The starting design is a 68-residue helical minibinder that rests mainly on its third helix against the target, an Actinobacteria/chloroflexi VLRF1 release factor domain-containing protein from Actinomycetota. Every structure and binding effect described here is computed, not measured.

Target sequence: MARFVGRDNVRKRLAPLEGEPGRTTYAAGKVRIETAGEVIVVRPAFGLAHEAEYESVQLEPLLDALAADHVVAALLVRLGGYAVGVFEGERLVASKVGSRFVKGRHKKGGSSSGRFRRRREEQARALIDEAAEVAVRVLEPWSERVEFTALGGDRAAIDRVLATSPELGRLAEKALPRFFTVRDPRQAVLERLPYDLYAAELSTARR

Starting binder: MNLEGLTKSERYEEIMKPVKAVVDYLWSDKGKESGLSAAERKELAQELFIVYIELLRARPKAKEEEEQ

Predicted complex (target, then binder):
Amino acid sequence: MARFVGRDNVRKRLAPLEGEPGRTTYAAGKVRIETAGEVIVVRPAFGLAHEAEYESVQLEPLLDALAADHVVAALLVRLGGYAVGVFEGERLVASKVGSRFVKGRHKKGGSSSGRFRRRREEQARALIDEAAEVAVRVLEPWSERVEFTALGGDRAAIDRVLATSPELGRLAEKALPRFFTVRDPRQAVLERLPYDLYAAELSTARR
Amino acid sequence: MNLEGLTKSERYEEIMKPVKAVVDYLWSDKGKESGLSAAERKELAQELFIVYIELLRARPKAKEEEEQ
């Protein structure tokens, strides 16, 4: 059963196993650790380039990958708001949030439904354009240093933001495979995001 | 376009290239030679880039192909 576990908790869980009899296989962005009692698979958040096989538990390449800090651009967009941030390791070094309040919404049917659909599309376009403008402004000073992009919120909205310009389009190529679930992209979400950014995917099975 | 002998991942890359090339053309100054207005070029490039993102997301990784 796989789950996301904070990098410090992964280290604490696995460190006692270092050097024990078993087999450790580094391949395909993950490490498989086989002991007498269990099989553990870990996939670090930012990749794991090491490839090797050991006839004992060998954690150093994994622990180094977990401990490494990265420069990450975060782009969280929903149709009600957005949050843009830059992290150096777990430290939020730049951010901007914004929202668009939907006021006067009507749920009438009939001839008015076409007008509400048109208004909703205009509001969505306005939010996308604003989020894109803010993202370019916040991220531009960091563009040469950003290693990964963390994306979250509404996938269609994110894709539309990324498609507004070449600058934002390049972020799509750096996107982490994990898509972050965000209900309300606020400042507090950005401030708590580093724990999830660095969380590794961990699965265990008894032998 | 020649896809013979390529892995699935490499085939996706070859298919994605012309999509991205059109997007880049439309975003560039050379896109003015298309006869499309600036608004038309922007809108079309955005739609094509969304397709490109969908392909990028769907593309199998080379290492993942070997695991299958």

From helix 3, binder residues Q46, F49, I50 and I53 cover a largely helical patch formed by target D159, R160, L162, A163, T164 and G169. Further along, binder R57, K63 and E67 form salt bridges with target D159, E51 and K30, respectively. The binder's first helix adds W27, which lies against target S165 and P166.

## Round 1: W27F

W27F leaves predicted binding essentially unchanged. Phenylalanine keeps the contacts with target S165 and P166 and adds T164, while some helix 3 contacts rearrange. A smaller aromatic ring seems sufficient but offers no advantage, so the starting design remains the incumbent, the best design so far.

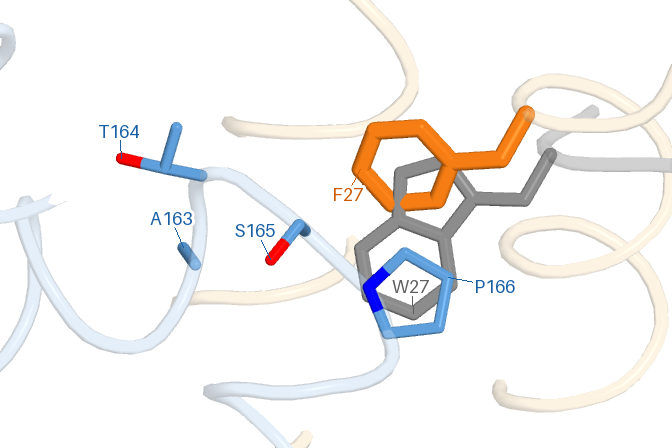
W27F, with the old side chain in gray, the new one in orange and target A163, T164, S165 and P166 in blue. Only one of the repeated predictions is pictured each time, with dashes for its possible hydrogen bonds; a bond that most other predictions lack is treated as absent in the text.

## Round 2: I53D

I53D scores far below the incumbent. Isoleucine lies against target D159 and L162, whereas the variant cannot be placed reliably. Aspartate would plausibly be repelled by the first and make a poor partner for the nonpolar second.

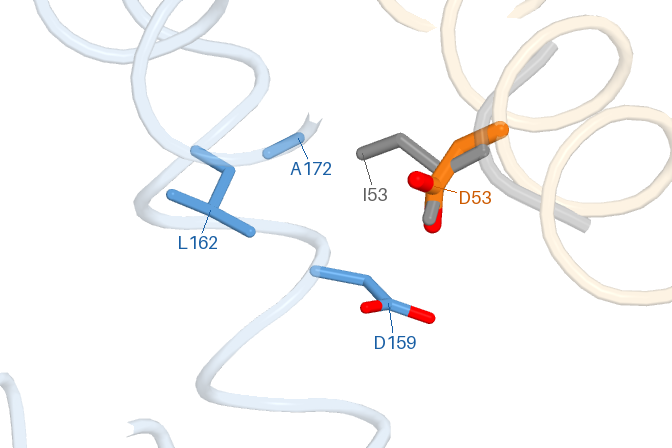
I53D laid onto the earlier design's pose, beside target D159, L162 and A172.

## Round 3: I50A

With I50A, predicted affinity decreases sharply. Isoleucine covers target R160 and A163, and a lone methyl group is probably too small to do the same. The variant's position is too uncertain to assign new contacts.

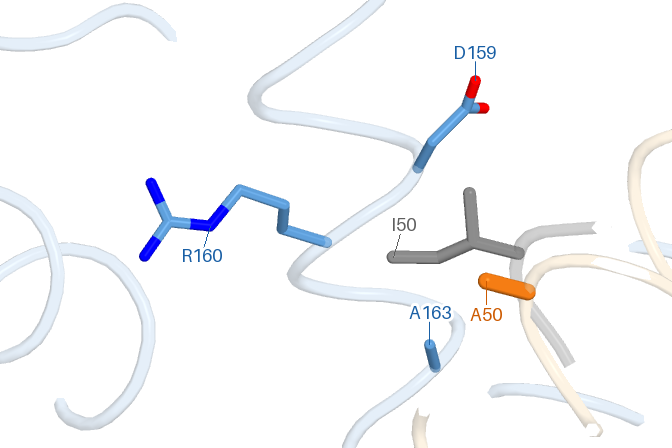
I50A near target D159, R160 and A163.

## Round 4: W27S

W27S is predicted to impair binding severely. No dependable arrangement of the complex emerges, perhaps because small, polar serine cannot replace the broad ring that meets target S165 and P166.

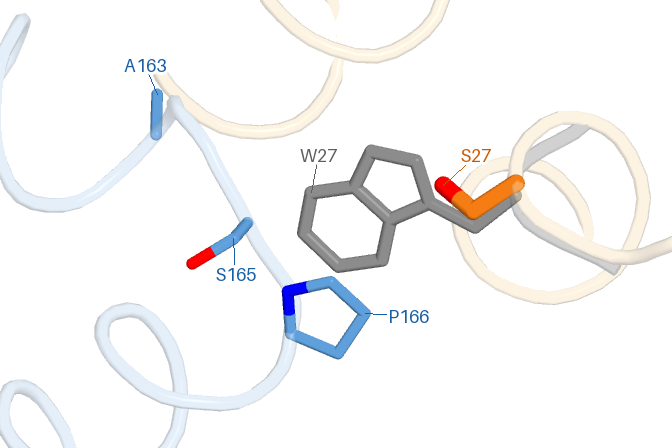
W27S superimposed on the earlier design's pose, with target A163, S165 and P166.

## Round 5: R57Y

R57Y ranks far lower than the incumbent. The binder's arginine pairs with target D159, despite lying near the positive target R155. Tyrosine touches and hydrogen-bonds to both, but these neutral interactions apparently do not make up for the arginine.

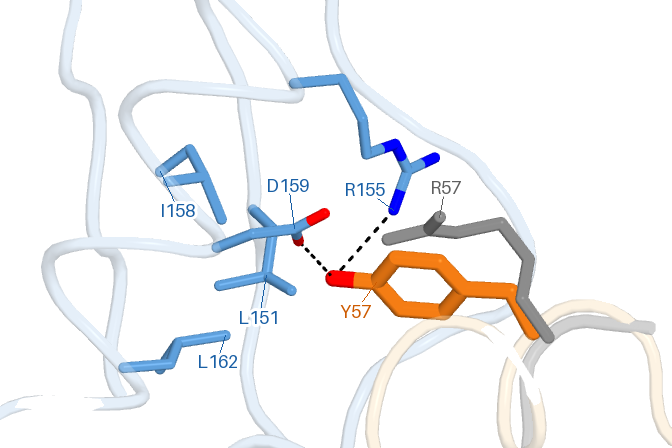
R57Y among target residues including R155, D159 and L162.

## Round 6: R57E

R57E reduces predicted binding. Reversing the charge moves the salt bridge to target R155 and places a like charge beside target D159, suggesting that D159 is the more useful partner. The contacts do not explain why glutamate costs less than tyrosine.

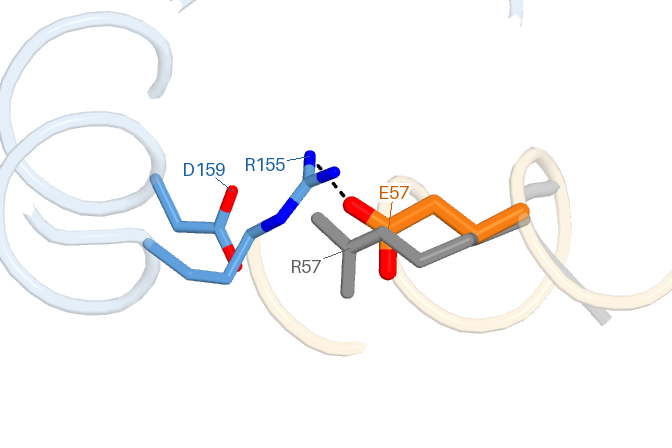
R57E with target R155 and D159.

## Round 7: I53L

I53L scores above the starting design and becomes the incumbent. Leucine retains the packing against target D159 and L162, and binder I50 now reaches target D159 too. Moving the side chain's branch point outward may improve the fit, and leucine also generally suits a helix better.

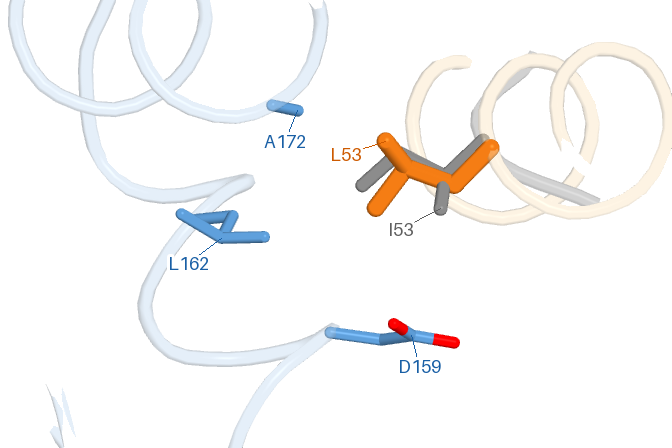
I53L beside target D159, L162 and A172.

## Round 8: Q46E

Predicted affinity increases with Q46E, which is carried forward alongside I53L. In the preceding design, glutamine touches only target A163. Glutamate contacts target A163 and T164 and forms a salt bridge with target R125. This pairing probably supplies the gain, even though binder K42 now sits near the same positive charge.

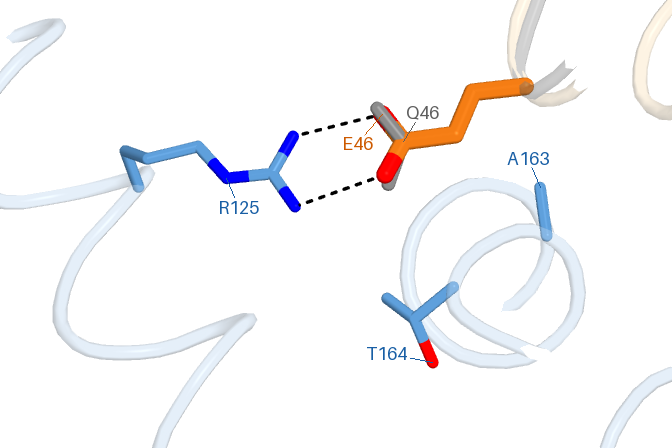
Q46E with target R125, A163 and T164.

## Round 9: F49W

F49W greatly reduces predicted binding. Phenylalanine nestles against target L162, A163 and G169. Tryptophan keeps the last two contacts but trades packing on L162 for a hydrogen bond to its backbone. The larger ring may fit this surface poorly.

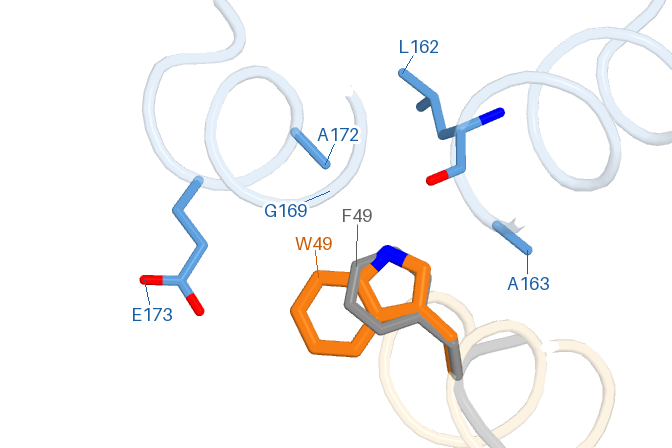
F49W facing target L162, A163, G169, A172 and E173.

## Round 10: K63R

K63R ranks about level with the incumbent and is not retained. By this stage lysine only grazes target A28, and arginine does likewise. Exchanging positive side chains at the interface's edge appears to matter little.

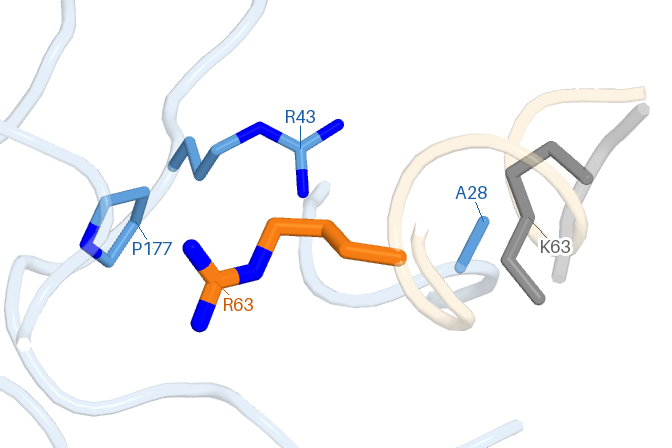
K63R near target A28, R43 and P177, with the old binder laid onto the new pose.

## Round 11: F49N

F49N scores far below the incumbent. Asparagine touches target A163 and hydrogen-bonds to its backbone, but gives up target L162 and G169. Together with F49W, this suggests that a backbone hydrogen bond cannot replace phenylalanine's nonpolar fit.

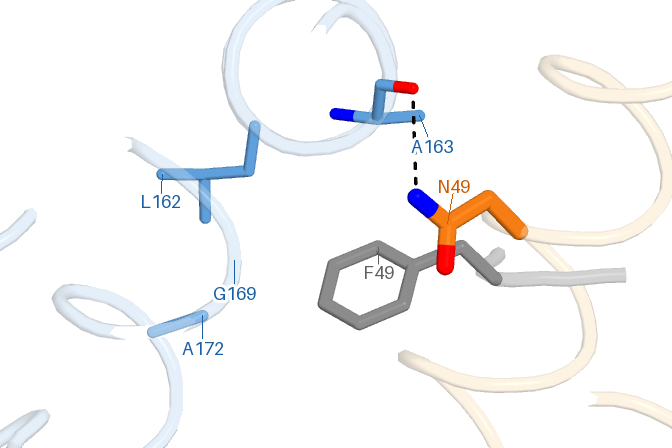
F49N beside target L162, A163, G169 and A172.

## Round 12: P60R

P60R is predicted to improve binding and joins I53L and Q46E in the incumbent. Proline has no consistent target contact, whereas arginine hydrogen-bonds to the backbone of target A175 and rests on target P177. Binder Y52 also gains a hydrogen bond to target E173. The wider interface likely helps, and removing a proline may also steady helix 3.

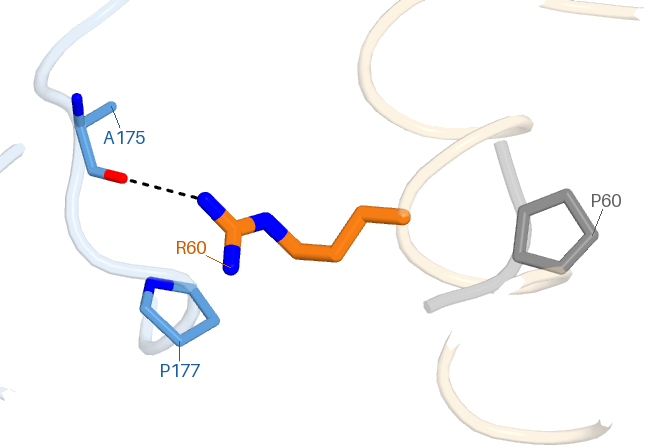
P60R by target A175 and P177, with the old binder superimposed on the new pose.

## Round 13: W27L

With W27L, predicted affinity decreases steeply. Leucine loses target S165 and only brushes P166, while binder E46 and I50 also lose some packing. Hydrophobic character alone seems insufficient to replace the flat ring.

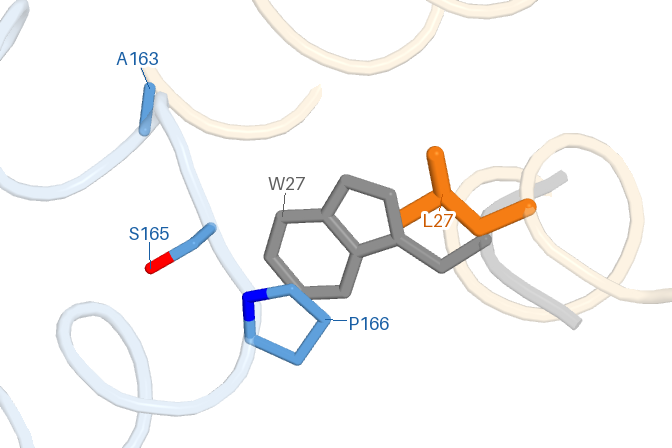
W27L near target A163, S165 and P166.

## Round 14: E67D

Predicted binding is effectively unchanged by E67D, so glutamate stays. Both acids touch target A28 from the end of helix 3, where a slightly shorter side chain appears to be tolerated.

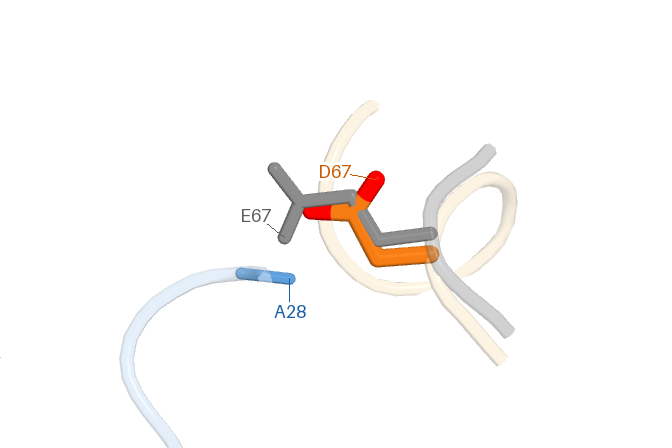
E67D next to target A28.

## Round 15: R60F

R60F ranks lower than the incumbent. Phenylalanine still lies against target P177 but cannot hydrogen-bond to the backbone of target A175, and binder I50 loses its contact with target A163. Arginine therefore seems to contribute more than the removal of proline.

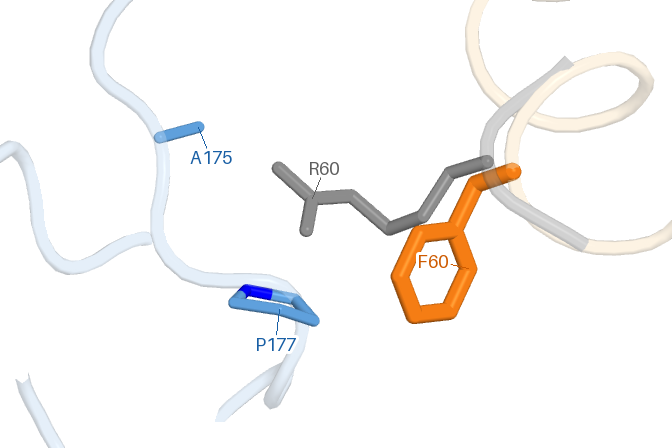
R60F with target A175 and P177.

## Round 16: L53K

L53K is predicted to impair binding greatly. Leucine's packing on target D159 and L162 gives way to a complex with no reliable arrangement. Although lysine could in principle pair with that aspartate, both charges tried here fare badly, implying a need for a nonpolar side chain.

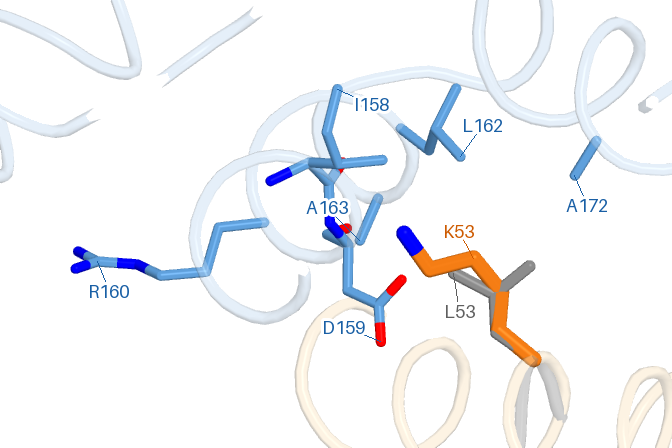
L53K laid onto the earlier design's pose, among target residues including D159, L162 and A163.

## Round 17: W27M

W27M scores far below the incumbent. Methionine makes no lasting contact where tryptophan meets target S165 and P166, and binder E46 loses both its salt bridge to target R125 and its packing on target T164. An aromatic ring on helix 1 may thus help seat helix 3 as well.

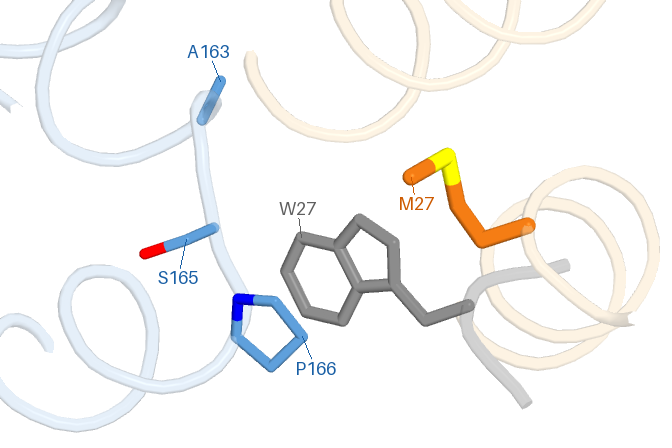
W27M beside target A163, S165 and P166.

## What the target wants

The best design overall carries Q46E, I53L and P60R. It ranks far higher than the start, and its interface is predicted with confidence.

Final binder: MNLEGLTKSERYEEIMKPVKAVVDYLWSDKGKESGLSAAERKELAEELFIVYLELLRARRKAKEEEEQ

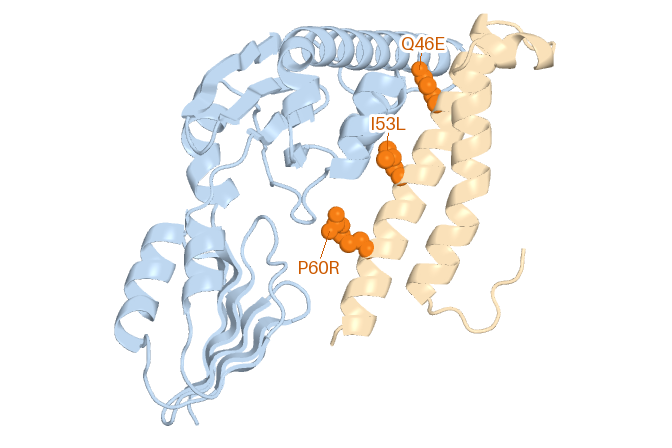
The final complex, with the target in pale blue, the binder in pale orange and side chains that differ from the start as orange spheres.

The predictions favor a closely fitted nonpolar core over target L162 and A163: phenylalanine at binder position 49, isoleucine rather than alanine at 50, and leucine at 53. Binder position 27 needs an aromatic ring, tryptophan or phenylalanine, against target S165 and P166.

Around that core, they favor binder E46 opposite target R125, binder R57 opposite target D159, and binder R60 reaching the backbone of target A175. Binder positions 63 and 67 accept the conservative substitutions tried. The changes to avoid in the binder are charge at 53, a much smaller side chain at 50, a bulkier or polar one at 49, loss of the ring at 27, and replacement of the arginines at 57 and 60.